# Antibody Fv changes against a Nif11 domain-containing protein from Cyanophyceae

Target sequence: MNKQKLLDRAREFGGEARANYRADVITKADRDDLVSAAGLSDWGDFPEDLRRELIAAFAEGYRSESKHYI

Starting Fv, with heavy (H:) and light (L:) chains each numbered sequentially: VH: QVQLVQSGGGLVKPGGSLRLSCAASGFTSDIYLDSWIRQAPGKGLEWVSDIFSESGDTEYADFVKGRLTISRDNVKNSMYLHMNSLRVEDTAVYYCARFYNGSTVWGQGTLVTVSA VL: EIVMTQSPGTLSLSPGETATLSCRASQMVRSFYLAWYQQRRGQAPRLLIYGASRRATDTPDRFRGSGSGTDFILTISRLEPEDFAVYYCQYGYGNSKTFGQGTKLEIK

Computed backbone of the complex, before any changes:
Amino acid sequence: MNKQKLLDRAREFGGEARANYRADVITKADRDDLVSAAGLSDWGDFPEDLRRELIAAFAEGYRSESKHYI
Amino acid sequence: QVQLVQSGGGLVKPGGSLRLSCAASGFTSDIYLDSWIRQAPGKGLEWVSDIFSESGDTEYADFVKGRLTISRDNVKNSMYLHMNSLRVEDTAVYYCARFYNGSTVWGQGTLVTVSA
Amino acid sequence: EIVMTQSPGTLSLSPGETATLSCRASQMVRSFYLAWYQQRRGQAPRLLIYGASRRATDTPDRFRGSGSGTDFILTISRLEPEDFAVYYCQYGYGNSKTFGQGTKLEIK
Repeated sequence: MNKQKLLDRAREFGGEARANYRADVITKADRDDLVSAAGLSDWGDFPEDLRRELIAAFAEGYRSESKHYI
Repeated sequence: QVQLVQSGGGLVKPGGSLRLSCAASGFTSDIYLDSWIRQAPGKGLEWVSDIFSESGDTEYADFVKGRLTISRDNVKNSMYLHMNSLRVEDTAVYYCARFYNGSTVWGQGTLVTVSA
Repeated sequence: EIVMTQSPGTLSLSPGETATLSCRASQMVRSFYLAWYQQRRGQAPRLLIYGASRRATDTPDRFRGSGSGTDFILTISRLEPEDFAVYYCQYGYGNSKTFGQGTKLEIK
């Protein structure tokens, strides 16, 4: 899975977290999914810069999800 | 341990009123949704109302038509369902539920019977 | 209002088999808000799946959710005796937080 698809997936996880009353924190389940999607064995196998971008994408997805439409 | 404990059910005549209570304990999250969900005898689940933890915003199912009101007392860590103008069709087990952190906790259920 | 339609109404299977439960929305819905609940006889419901495919806390990995748009599936592999219960899907967004009518999974 290429970098942009991984970022999009992390952003989706952020939106899902907000929709289900979770905190703005990427969890082990989210990380394990991204690791598997990348064909890696561990979260630490991602380059440090990419890990930071994935966390930021998660936070972006979280902030942009409206959990209540008035 | 997180827990919701319900009280306040019973038998009332059509047109009557009741207040259902749901006391929460053991929760540490301030991001959650509190809901009332009912189940008529032998029937499926039906959403009634919810209230959001931070904003206090409320939502109601269309069949409520202003007869049922959800509220929360943050000091007592409790939520309520104020039921007015009750109809026979409102006969059900009423559950409170808290949705938090991708999970739910449910109260034990409280029976409300509306019968002439 | 969004109507959630479940099929079949009743599914009769034996322990060890695989159950497939369907939930169809009357219009496109966002998977983020699609949930599956289990209700054993005489008990309050419990959340199994949220976000269409994400297992809730303590949900065994034999429970798998899938689908998007209007069509959603709950798959239960290697059925255990405790899995014979009623299952509800729900779309939990806005002021139309509809449950499906339920699928009863009963022992053959």

All structures and binding effects here were computed, and only experiments could confirm them.

## H:S55N

The predicted call for H:S55N was flat binding. Neither serine nor asparagine at this CDR-H2 position made steady contact with the target, and the starting design remained the running best.

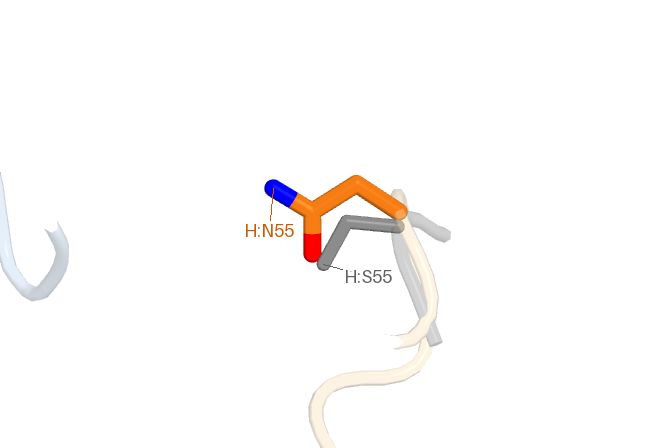
H:S55N is shown with the old side chain gray and the new one orange; target residues, blue in the close-ups, are too distant to appear here. Here and below, any dashes link polar atoms that lie close in one sampled model; the description keeps to bonds found in a majority of the models.

## L:F32Y + L:Y50N + L:G51N

The modelled effect of L:F32Y + L:Y50N + L:G51N on binding was neutral, and the changes were not kept. In CDR-L1, L:Phe32 had packed against target Glu12, Gly15, Glu16, Ala19 and Glu65. Tyrosine preserved most of this and hydrogen-bonded to the Glu12 backbone. Framework L:Tyr50 had lain against target Asn20 and Arg22, whereas L:Asn50 hydrogen-bonded to Asn20, and L:Asn51 in CDR-L2 bonded to Glu16 and Asn20. Lost packing and a lost salt bridge between L:Arg54 and target Asp30 may have offset the new bonds.

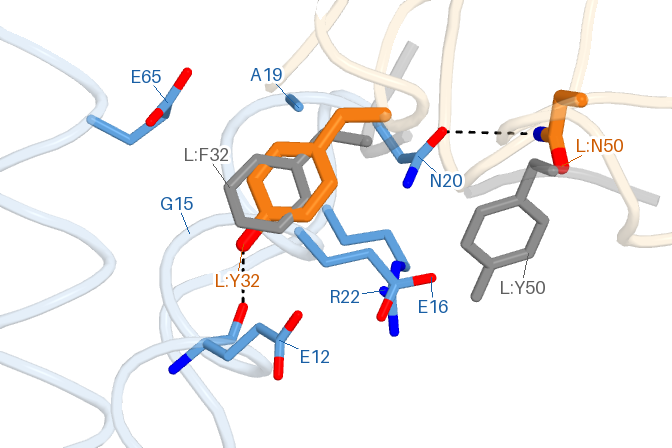
L:F32Y and L:Y50N are shown with target Glu12, Glu16, Asn20, Arg22 and Glu65.

## H:L33I + L:Y33L + L:Y50S

The computed binding call for H:L33I + L:Y33L + L:Y50S was a loss. H:Leu33 in CDR-H1 had packed on target Tyr21, while L:Tyr33 in CDR-L1 had touched target Ala19 and hydrogen-bonded to Glu65. Leucine cannot make that side-chain bond, and serine offers little of the L:Tyr50 ring's surface. The candidate had no reliable pose, and no single change could be blamed.

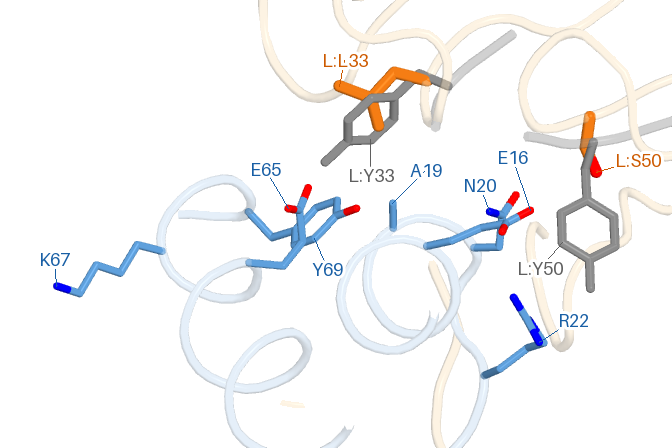
L:Y33L and L:Y50S are shown with target Ala19, Asn20, Arg22 and Glu65.

## L:F32N

Predicted affinity for the L:F32N variant went down. Its placement was uncertain, but a small polar amide probably could not replace a ring lying across the target helix at Gly15 and Ala19, whose minimal side chains leave room for a flat partner.

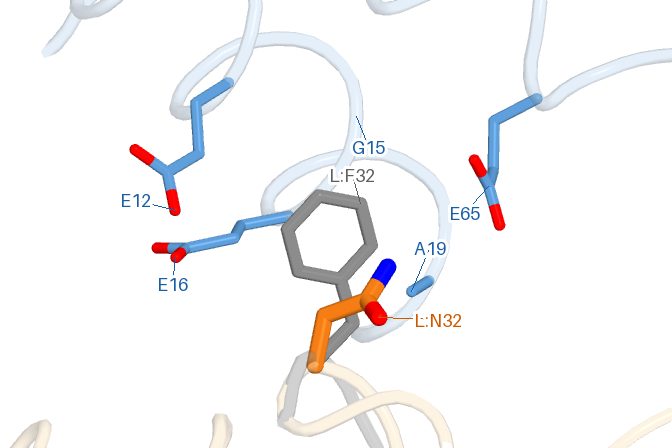
L:F32N is shown with target Glu12, Gly15, Glu16, Ala19 and Glu65.

## H:F99W + H:N101F + L:F32I

Introduced into this binder, H:F99W + H:N101F + L:F32I was a large predicted setback. In CDR-H3, H:Phe99 had packed on target Tyr21 and H:Asn101 had made a backbone-to-backbone hydrogen bond with it. Both grew bulkier while L:Phe32 lost its ring. Crowding or lost packing could have been responsible, but no dependable pose emerged to distinguish them.

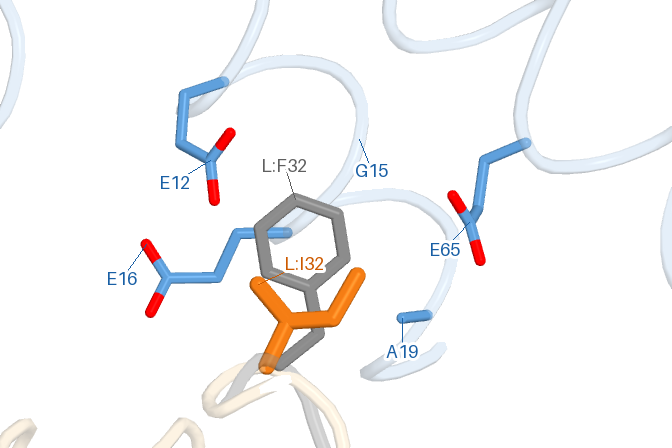
L:F32I is shown with target Glu12, Gly15, Glu16, Ala19 and Glu65.

## L:Y33I

For L:Y33I, the predicted call was weaker binding. The complex could not be modelled with confidence. Isoleucine lacks both the ring that met target Ala19 and the hydroxyl that could reach Glu65, suggesting that hydrophobicity alone was insufficient.

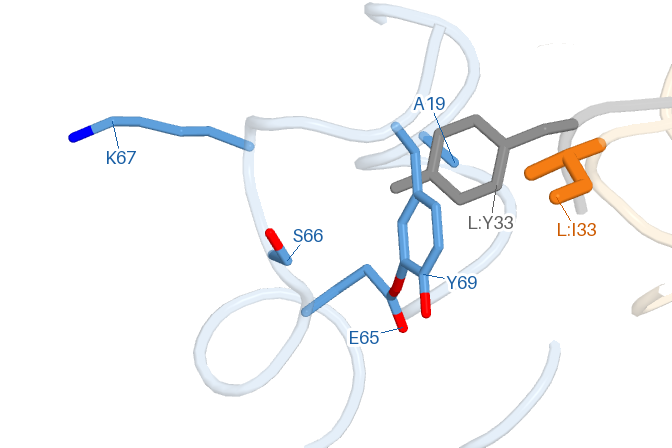
L:Y33I is shown with target Ala19, Glu65 and Tyr69.

## H:I31F + L:F32L + L:Y33M

The computed effect of H:I31F + L:F32L + L:Y33M was strongly unfavorable for binding. H:Ile31 in CDR-H1, which had packed on target Tyr21, became larger, and both CDR-L1 rings became aliphatic. No trustworthy pose resulted. The earlier single changes made the missing rings plausible causes, though H:Phe31 may have contributed.

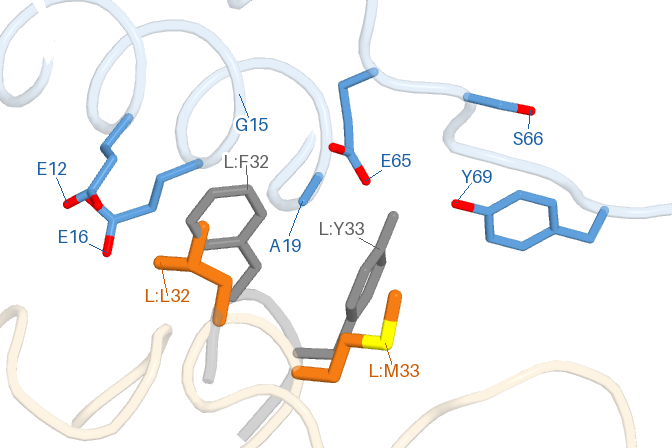
L:F32L and L:Y33M, laid onto the earlier design's pose, are shown with target Gly15, Ala19 and Glu65.

## H:N101Y + L:Y50T + L:G51N

The predicted binding call for H:N101Y + L:Y50T + L:G51N was a large loss, with the binding arrangement unresolved. L:Asn51 had been tolerated in another combination, so suspicion fell more on the added ring beside target Tyr21, or on threonine's limited ability to cover target Asn20 and Arg22.

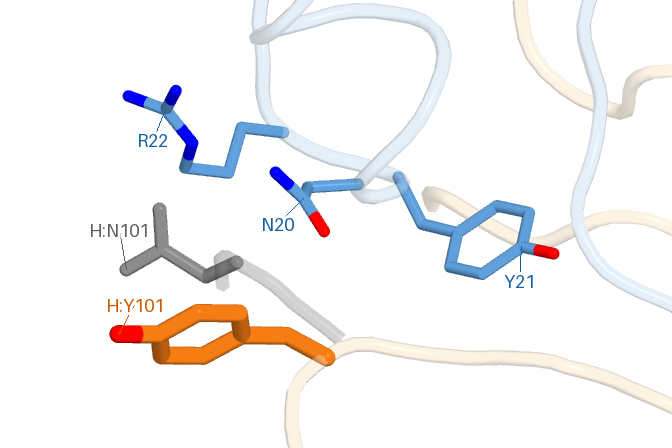
H:N101Y is shown with target Asn20, Tyr21 and Arg22.

## H:Y32L + L:Y50N + L:Y93R

Modelled affinity for H:Y32L + L:Y50N + L:Y93R fell sharply. H:Tyr32 in CDR-H1 had only grazed target Tyr21, L:Tyr50 had covered Asn20 and Arg22, and L:Tyr93 in CDR-L3 had packed on target Tyr69. Removing these rings together left no credible pose, and their separate contributions stayed unknown.

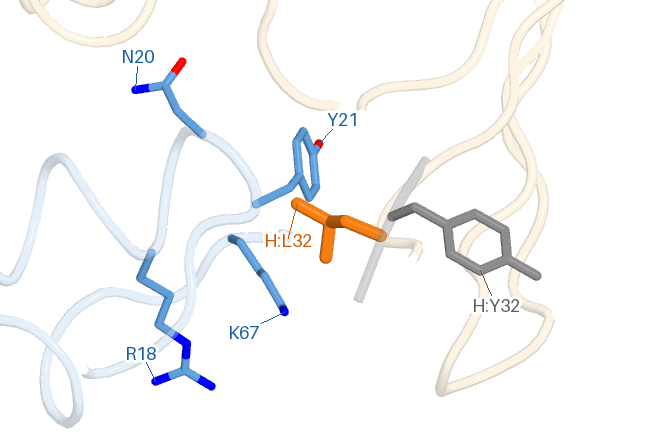
H:Y32L, laid onto the earlier design's pose, is shown with target Arg18, Asn20, Tyr21 and Lys67.

## H:N101W

Introduced alone, H:N101W was a major setback for predicted binding. The original bond to target Tyr21 used the backbone, which tryptophan also has, but the candidate could not be placed reliably. Bulk probably disrupted the loop's close approach, consistent with the losing candidates that carried phenylalanine or tyrosine here.

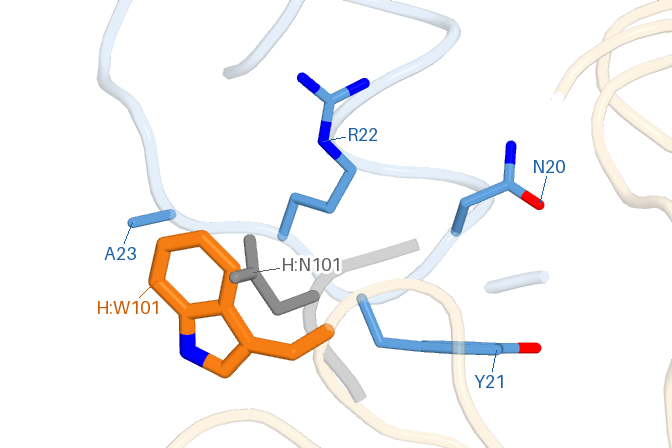
H:N101W is shown with target Asn20, Tyr21, Arg22 and Ala23.

## H:F99R

The predicted call for H:F99R was much stronger binding, and it became the running best. Phenylalanine had only packed on target Tyr21. Arginine kept that packing and added a hydrogen bond to target Asn20, although H:Gly102 lost its backbone bond to the same residue. A long side chain with a flat, hydrogen-donating tip apparently suited this adjacent aromatic and polar pair.

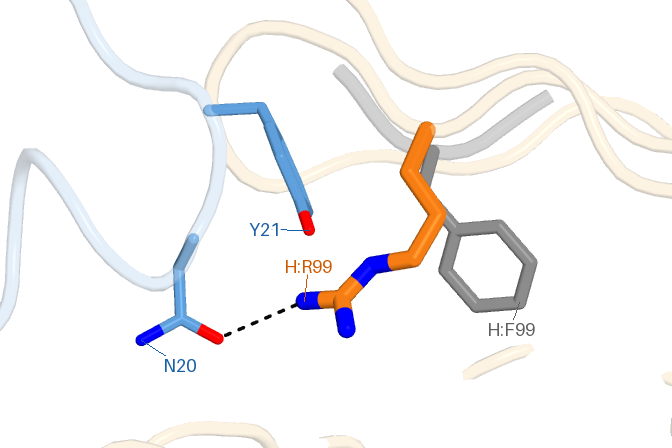
H:F99R is shown with target Asn20 and Tyr21.

## H:D30S + H:I31L + H:N101D

The modelled effect of H:D30S + H:I31L + H:N101D was neutral, so the running best stood. H:Ser30, like the aspartate before it, made no lasting target contact. H:Leu31 still packed on target Tyr21 but lacked isoleucine's contact with Ala23. H:Asp101, close to asparagine in size, preserved the backbone bond to Tyr21.

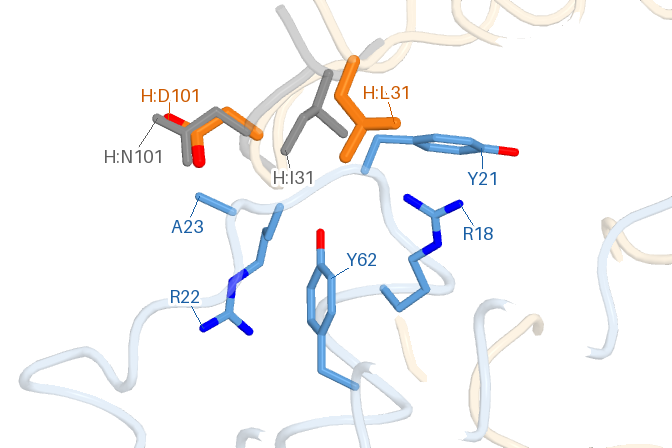
H:I31L and H:N101D are shown with target Tyr21, Arg22 and Ala23.

## H:L33F

The computed binding call for H:L33F was a large loss. Both leucine and phenylalanine packed on target Tyr21, so the contacts did not explain it. The larger, rigid ring may have fitted the space poorly.

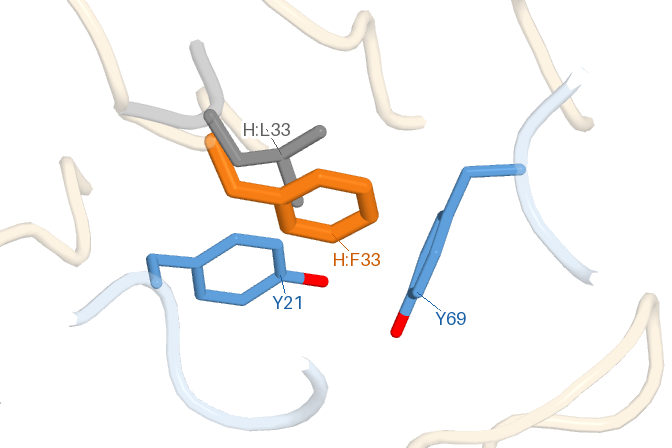
H:L33F is shown with target Tyr21 and Tyr69.

## H:D57K + H:S103N + L:Y93H

Predicted affinity for H:D57K + H:S103N + L:Y93H went up, and all were carried into the running best. H:Lys57 in CDR-H2 only brushed target Ile70, as aspartate had, and CDR-H3 position 103 still made no steady contact. L:Tyr93 had by then packed on target His68 and hydrogen-bonded to its backbone; histidine kept only the packing. H:Gly102 regained its backbone bond to target Asn20, while H:Phe52 left Tyr21. The restored bond may have helped, but no change could be credited individually.

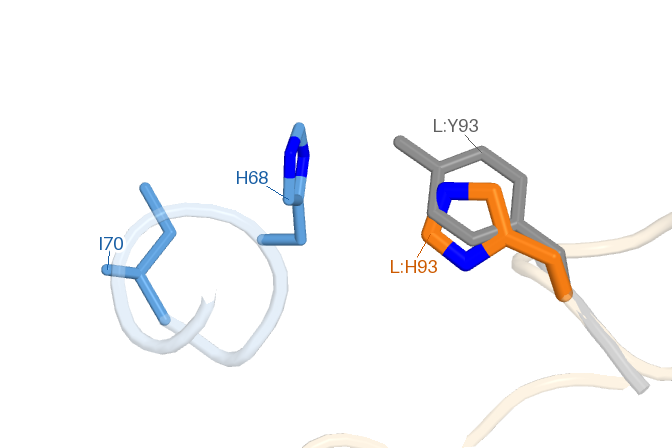
L:Y93H is shown with target His68 and Ile70.

## H:I31L + H:S55N + H:N101D

In this binder, H:I31L + H:S55N + H:N101D was predicted to be neutral, and it was not retained. H:Leu31 and H:Asp101 reproduced the existing packing and backbone bond with target Tyr21. H:Ser55 had lightly touched target Tyr69 and Ile70, while asparagine grazed only Ile70.

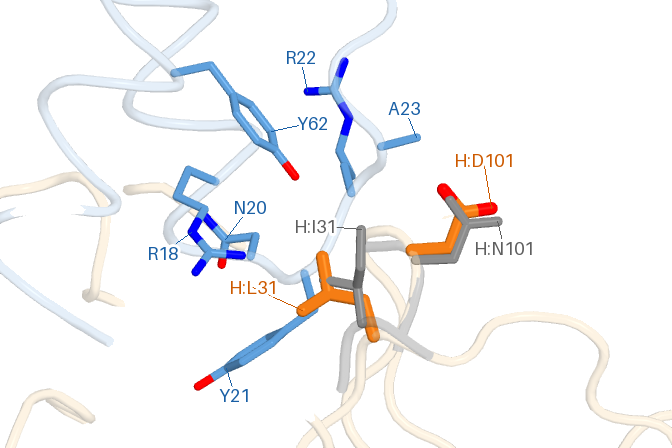
H:I31L and H:N101D are shown with target Asn20, Tyr21 and Arg22.

## H:I31L + H:N101D + L:R30S

The predicted call for H:I31L + H:N101D + L:R30S was stronger binding, making it the running best. The heavy-chain changes again preserved their contacts with target Tyr21. In CDR-L1, L:Arg30 had formed a salt bridge with target Glu65, whereas serine made no steady contact. The heavy-chain pair had appeared only in neutral candidates before, which pointed toward L:R30S, but it was never tested alone and the contacts did not explain the gain.

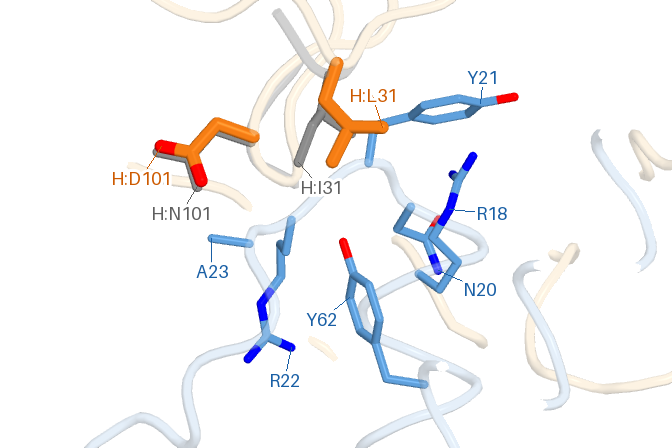
H:I31L and H:N101D are shown with target Arg18, Tyr21, Arg22 and Tyr62.

## The resulting design

The best design overall carried H:I31L + H:D57K + H:F99R + H:N101D + H:S103N + L:R30S + L:Y93H. It had a confidently modelled interface and was predicted to bind far better than the start.

Final sequence: VH: QVQLVQSGGGLVKPGGSLRLSCAASGFTSDLYLDSWIRQAPGKGLEWVSDIFSESGKTEYADFVKGRLTISRDNVKNSMYLHMNSLRVEDTAVYYCARRYDGNTVWGQGTLVTVSA VL: EIVMTQSPGTLSLSPGETATLSCRASQMVSSFYLAWYQQRRGQAPRLLIYGASRRATDTPDRFRGSGSGTDFILTISRLEPEDFAVYYCQYGHGNSKTFGQGTKLEIK

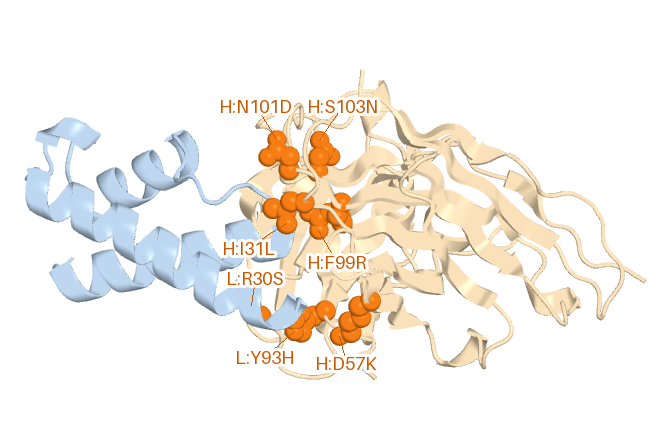
The final complex is shown with the target pale blue, the binder pale orange and the changed side chains as orange spheres.

## What the predictions favored

At target Asn20 and Tyr21, the predictions favored H:Arg99, which combined packing with hydrogen bonding. Around it, they favored leucine at H:33, leucine or isoleucine at H:31, and compact asparagine or aspartate at H:101, with H:101 and H:Gly102 bonding to the target backbone.

Along the target helices, they favored an aromatic ring at L:32 over Gly15 and Ala19, and L:Tyr33 to reach Glu65. The final interface also retained L:Tyr50 against target Asn20 and Arg22 and the L:Arg54 salt bridges to Glu16 and Asp30, with L:His93 on target His68 and H:Phe52 on Tyr69. The L:Arg30 salt bridge appeared dispensable.

The changes to avoid, on these predictions, were bulky aromatics at H:33 or H:101 and loss of the rings at L:32 or L:33.